Biochemist: The target is a cysteine peptidase family C39 domain-containing protein from Bacteroidota, possibly just one domain of it: MPFKHFPHGFQMDAKDCGPACLMIIAKYYGKYYSLQYLRDLCGITREGVSMLDISYAADKIGLRTLSVEATMADLRDRVVLPAIIHWDNHHFIVVYKVTKQKVYVSDPGKGLISYPHDEFKAKWYKKD

The starting design is a 64-residue minibinder: MIKGTMFADGEELELETESLDELLAIFEAYVEKKTGSKPRYFKPSSRDDGDRRYIQLVRPERAR

Predicted structure:
Amino acid sequence: MPFKHFPHGFQMDAKDCGPACLMIIAKYYGKYYSLQYLRDLCGITREGVSMLDISYAADKIGLRTLSVEATMADLRDRVVLPAIIHWDNHHFIVVYKVTKQKVYVSDPGKGLISYPHDEFKAKWYKKD
Amino acid sequence: MIKGTMFADGEELELETESLDELLAIFEAYVEKKTGSKPRYFKPSSRDDGDRRYIQLVRPERAR
């Protein structure tokens, strides 16, 4: 995807990060849905949603998903971004660009931000 | 072994293979058969280093 600035979308509640990530990616592909609609499709609970819940919702709006194990090197060198990942303290974010120095994310709670690789890896690996 | 799950057209497909390239080849062939277009999930090239975590790739059901 050549020249667009990457979209961001804002969650209203910490448990909405999954549906919000889907909203962000749908927008990237030119599909526009409300956060509430995507929450309903995901079947959100008090505990939020799983990646499988996101996949189910994505299917309903004409998007297919592939969930697969990948390394940091894969994310940097091989993956055709964007990708949804688990993030620090049970969140989901969208990774949209990786350079040699930084990882760029669209975070439903924080907006468009970047992290040095070491900081990104620590949060991605779900440090206890 | 490398695990992956694809969800497409209400169908959940789960595979476990010896390498990421093998897993991707199977899933990409499945999508190509269904849509007539080769999906773009990973670039050709493999580097097997470090710990793995799940990522989720989302694409339009039809080729863009």

Where do they meet?

Structural biologist: Mainly along target strand L63 to A70, which pairs with the binder's first and third strands. Nearby lie the target's helix from M51 to D59 and a hydrophobic patch including V79, I85 and W124. These structures and binding effects, however believable, are computed rather than measured.

Biochemist: What does the first trial, I55L, do?

Structural biologist: Binder I55, in the third strand, rests against target V68, A70, V79, I85 and W124. The score is essentially unchanged, so the parent sequence, our running best, stays. Leucine trades V79 and I85 for A83, apparently an even exchange here.

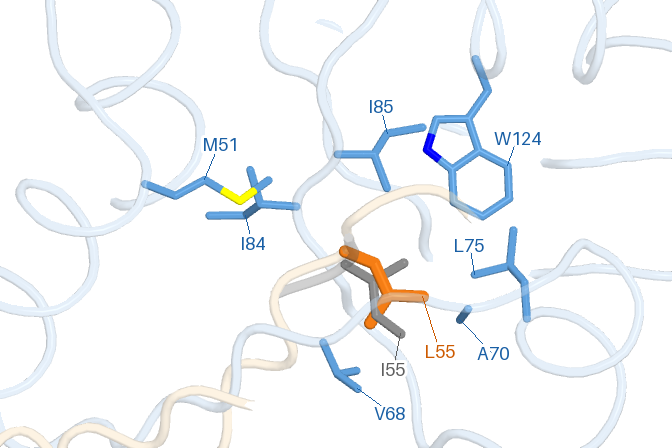
I55L near target V68, I85 and W124, with the old side chain gray, the new one orange and target residues blue. Here and below, any dashes link polar atoms that lie close in one sampled model; some don't hold up in repeat predictions, and the text doesn't count them.

Biochemist: And R47S+D49N?

Structural biologist: Both sit in a binder loop, R47 without a lasting contact and D49 grazing target A73. The pair scores level with the parent sequence and is not kept. Neither new residue engages the target, which may explain the indifference.

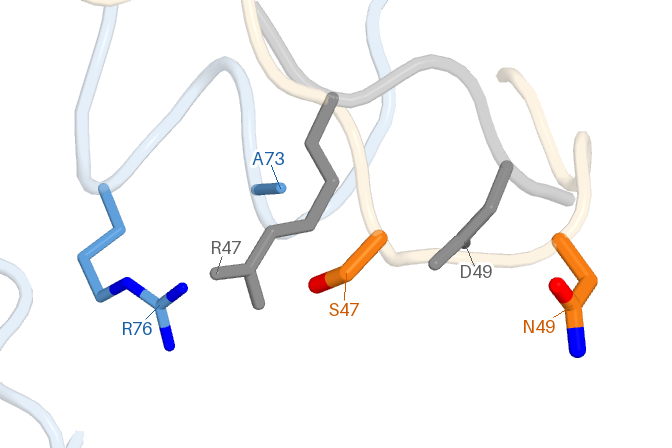
R47S+D49N near target A73 and R76, with the old binder laid onto the new pose.

Biochemist: What about F7I+Y54N?

Structural biologist: F7, in the first strand, lies against target L52, S55, Y56 and D59 and makes a backbone hydrogen bond with T65. Binder Y54 covers target M51 and S67 to E69. This variant is superior by the score and becomes the parent sequence. I7 retains S55, Y56 and D59, while N54 only brushes the tyrosine's former partners. Smaller residues may fit more comfortably, but this trial cannot divide the credit.

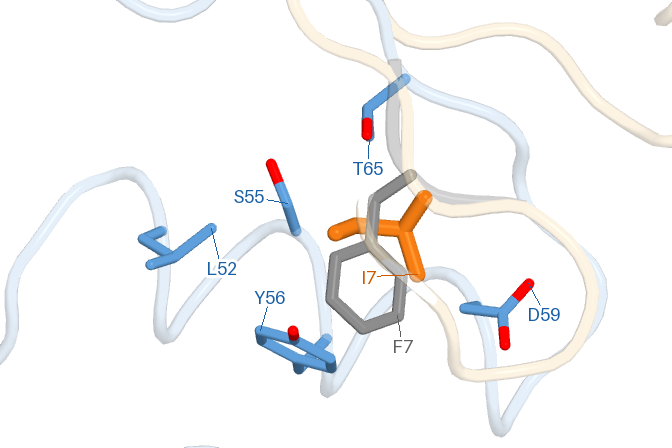
F7I beside target L52, S55, Y56, D59 and T65.

Biochemist: How does D48W+R53M fare?

Structural biologist: Binder D48 touches target T71. R53 lies against target W124 and Y125 and hydrogen-bonds to the latter's backbone. The pair is predicted to destabilize the complex and is dropped. W48 finds no stable partner, and M53 adds target K127 but cannot make arginine's side-chain hydrogen bond. Either loss could matter.

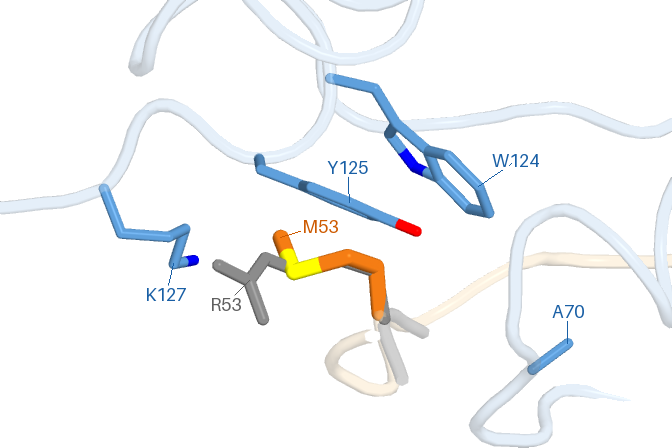
R53M among target A70, W124, Y125 and K127.

Biochemist: Suppose we take I7F alone?

Structural biologist: I7 leans on target S55, Y56 and D59. Restoring phenylalanine is inferior by the score, although it regains target L52 and the backbone bond to T65. Isoleucine is therefore preferred and stays, for reasons the contacts don't reveal.

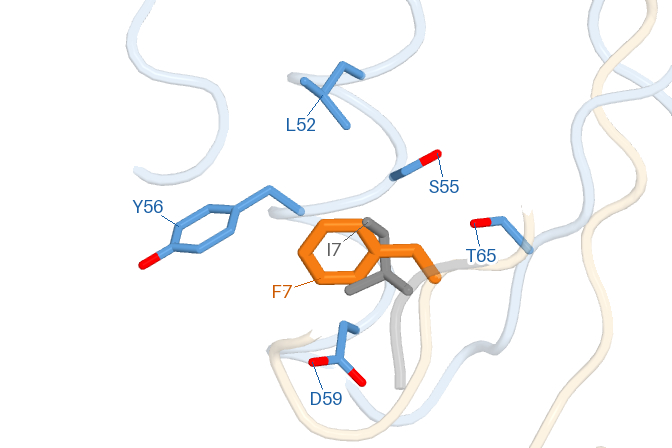
I7F beside target L52, S55, Y56 and T65.

Biochemist: What happens with E12L+L57E?

Structural biologist: Binder E12 skims target L52 and Y56, while L57 nestles against target L66 and V79. The predicted effect is destabilizing, so both are discarded. L12 remains marginal. E57 keeps the strand pairing but leaves those hydrophobic partners for V80. A carboxylate probably suits this nonpolar spot poorly, though it is not tested alone.

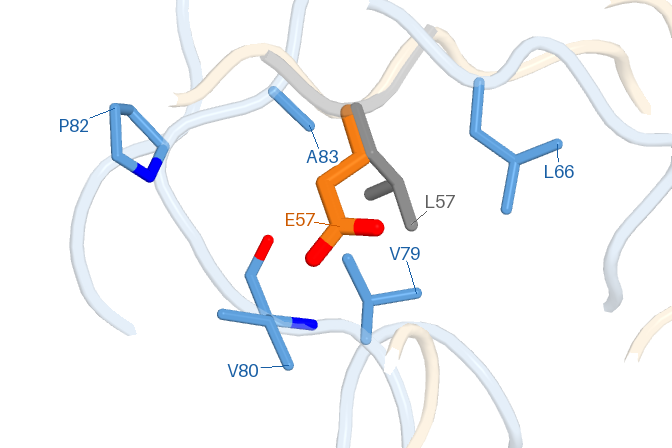
L57E near target L66, V79 and V80.

Biochemist: And I7S+D51Y?

Structural biologist: I7 sits against the target helix at S55, Y56 and D59, and binder D51 contacts target Y125. By the score this pair is inferior, and the parent sequence stands. Y51 still touches Y125, while S7 leaves the helix and hydrogen-bonds to target T65. Those bonds may not repay the lost packing, but Y51 could also contribute.

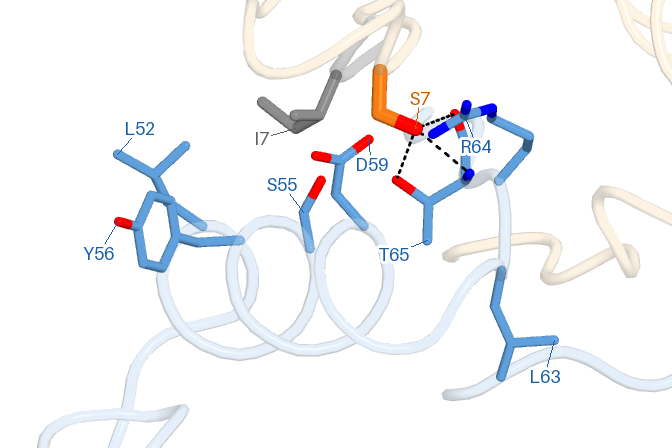
I7S near target S55, Y56, D59 and T65.

Biochemist: What does T5R do?

Structural biologist: T5, in the first strand, pairs through its backbone with target S67. The substitution is predicted to stabilize the complex and joins the parent sequence. Arginine preserves the pairing and reaches target L52, probably because its long aliphatic stem can lie against a leucine. Elsewhere, binder A8 gains target R64 and binder K34 gains target V80.

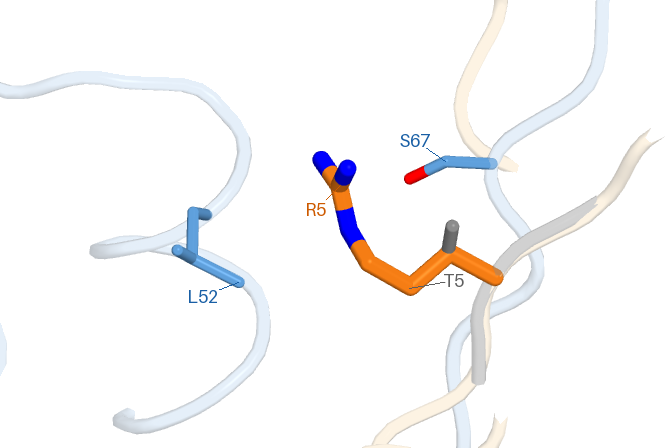
T5R with target L52 and S67.

Biochemist: How about I7G?

Structural biologist: Again the starting point is isoleucine against target S55, Y56 and D59. Glycine is far inferior by the score and is rejected. It holds no contact, the pose shifts, and binder R5 and M6 lose their target partners. Removing the side chain and loosening the backbone plausibly unseats this strand.

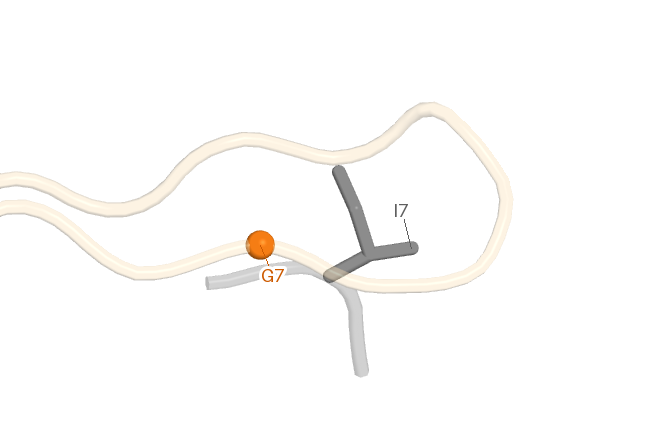
I7G, with the old binder laid onto the new pose and no target residue close enough to draw.

Biochemist: What comes of M6L+R52K?

Structural biologist: Binder M6 touches target L66. R52 runs along target E69 to T71 and forms a salt bridge with D74. Together the substitutions are predicted to destabilize the complex greatly, so neither is kept. L6 makes only glancing contact, and K52 loses the salt bridge despite keeping its charge. Side-chain reach may matter at either position.

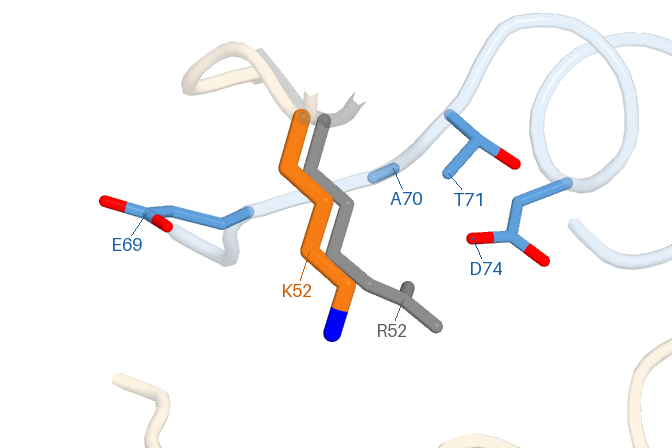
R52K beside target E69, A70, T71 and D74.

Biochemist: And K3Y?

Structural biologist: Binder K3 only grazes target S67 to E69. Tyrosine proves far inferior by the score, so lysine stays. Y3 is just as peripheral, although contacts fade elsewhere, including binder M6 with target L66. The local contacts don't explain so large an effect.

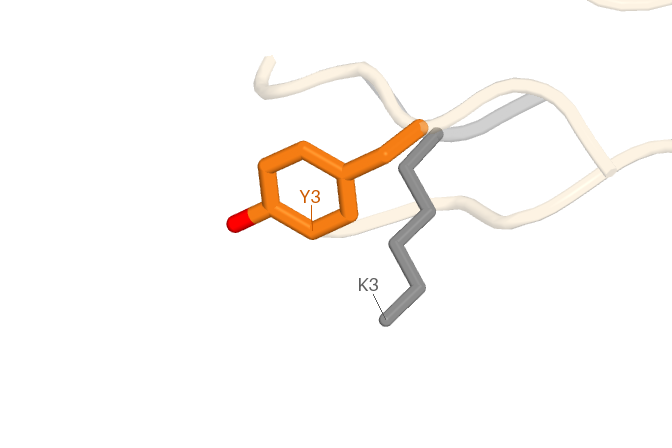
K3Y, with no target residue close enough to draw.

Biochemist: What about N54I+I55L?

Structural biologist: Binder N54 lightly brushes target M51 and the S67 to E69 stretch, while I55 sits among target V68, A70, L75, I85 and W124. Strong destabilization is predicted, and the pair is dropped. I54 settles against M51, and L55 exchanges V68 and I85 packing for V79 and A83. The pose shifts and binder R5 and M6 disengage, but either substitution could be responsible.

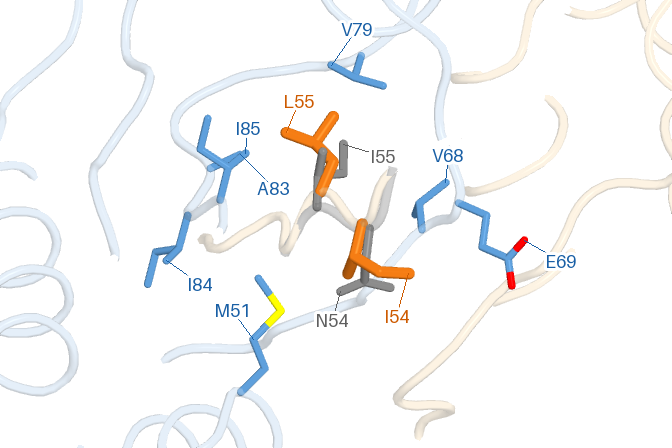
N54I+I55L near target M51, V68, V79, A83 and I85.

Biochemist: Then N54I by itself?

Structural biologist: The asparagine has only those faint contacts around target M51. Even alone, isoleucine is far inferior by the score and is not retained. It gains M51 packing, while binder L23, Y30 and K34 lose target contacts. A bulky branched residue may disturb the surrounding fit, though the contacts leave the cause uncertain.

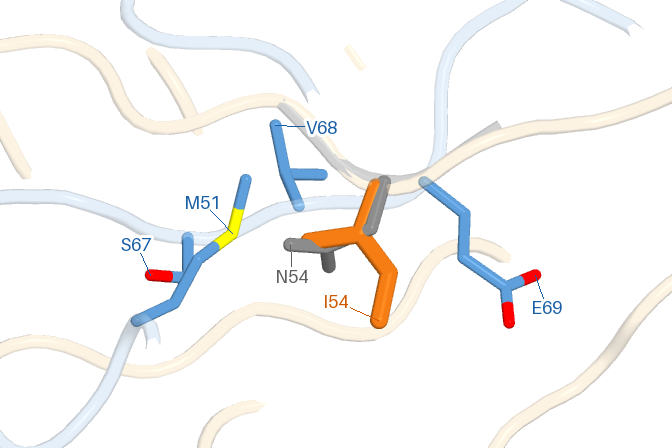
N54I beside target M51, S67, V68 and E69.

Biochemist: How does N54I+Q56L compare?

Structural biologist: Unlike the lightly engaged N54, binder Q56 hydrogen-bonds to target S55, S67 and the backbone of M51. The complex is predicted to be much less stable, so the parent sequence holds. I54 again meets M51, and L56 replaces those hydrogen bonds with packing. Since N54I is so costly alone, this says little about Q56L.

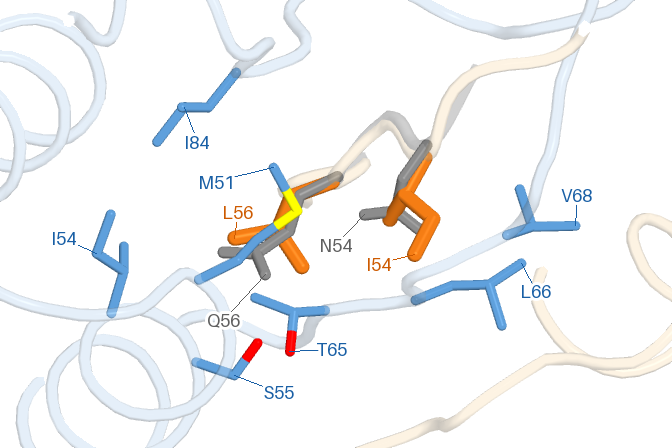
N54I+Q56L among target M51, I54, S55, T65 and I84.

Biochemist: What does I55L do in the present parent sequence?

Structural biologist: I55 now touches target L75 as well as V68, A70, I85 and W124. This time leucine is inferior by the score, and isoleucine stays. L55 loses L75 and I85 with no new partner, whereas in the first trial it gained A83. Its shape seems tolerable in some backgrounds only.

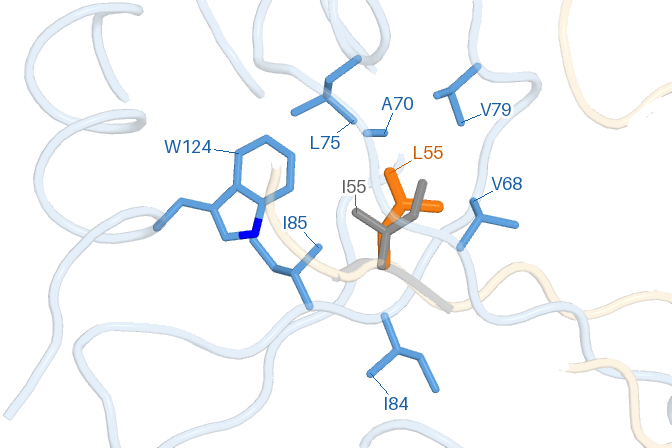
I55L among target V68, A70, L75, I85 and W124.

Biochemist: And Q56L alone?

Structural biologist: Glutamine's amide links target S55, S67 and the M51 backbone. Replacing it is predicted to destabilize the complex, so Q56 remains. Leucine keeps the backbone bond to target I84 and adds packing against target I54, S67 and I84. It probably leaves polar groups covered without partners, a cost the extra packing does not repay.

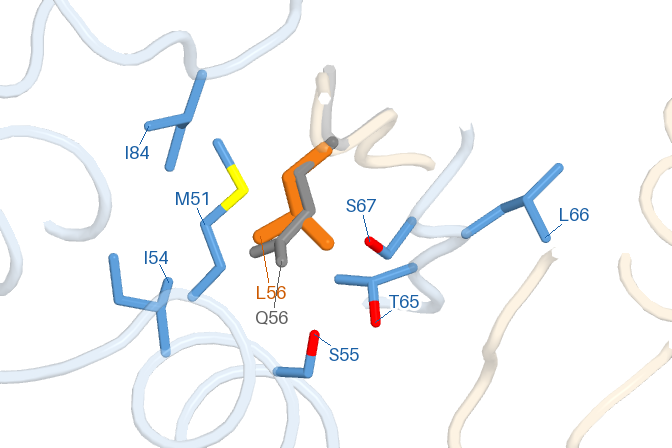
Q56L among target M51, I54, S55, S67 and I84.

Biochemist: What about D9H+R40S?

Structural biologist: Binder D9, in a loop, forms a salt bridge with target R64 and a backbone hydrogen bond to the like-charged D59. Binder R40 skims target R78. The pair is far inferior by the score and is rejected. H9 keeps the backbone bond but not the salt bridge, and S40 just grazes target V80. Losing the bridge may outweigh the relief from repulsion, although R40S could share the blame.

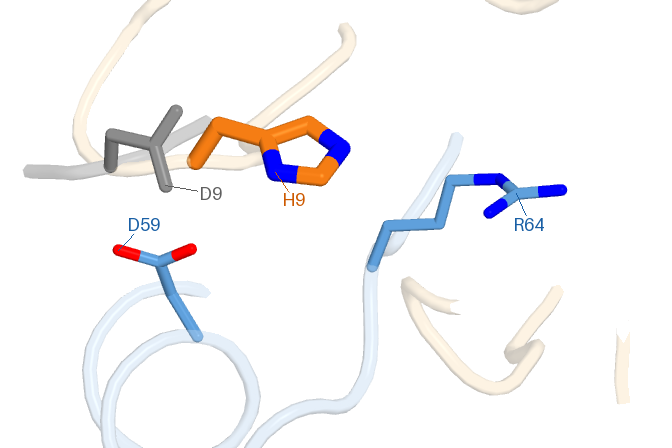
D9H with target D59 and R64.

Biochemist: Which design is best overall?

Structural biologist: The one carrying T5R+F7I+Y54N, far superior to the start by the score, with a confidently predicted interface: MIKGRMIADGEELELETESLDELLAIFEAYVEKKTGSKPRYFKPSSRDDGDRRNIQLVRPERAR

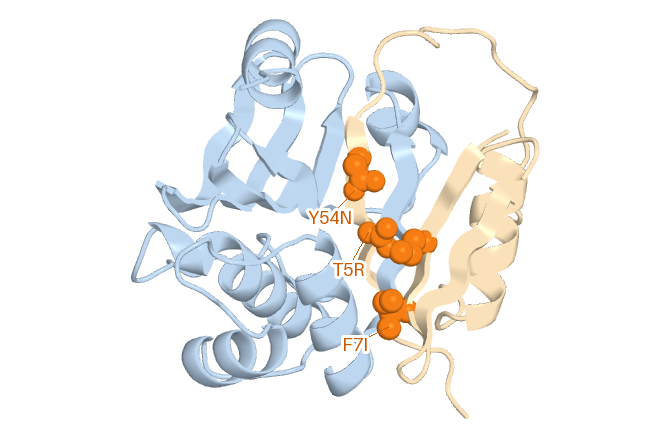
The whole final complex, target pale blue and binder pale orange, with side chains that differ from the start as orange spheres.

Biochemist: So what does this target want from a binder?

Structural biologist: The predictions favor backbone pairing with target R64 to A70, chiefly through binder residues 53 to 59, supported by side chains of the right shape. That means arginine at 5 reaching target L52, isoleucine at 7 against the target helix, and isoleucine at 55 in the patch around W124. Position 56 prefers glutamine's hydrogen bonds, while asparagine at 54 and lysine at 3 are favored despite their light contacts.

Less certainly, since they change only in pairs, the predictions support keeping binder M6 and L57 against target L66, D9 and R52 for their salt bridges to target R64 and D74, and R53 beside target Y125. They argue against glycine or phenylalanine at 7, tyrosine at 3, isoleucine at 54, and leucine at 55 or 56 in this background. Extra hydrophobic contact alone does not reliably improve predicted binding.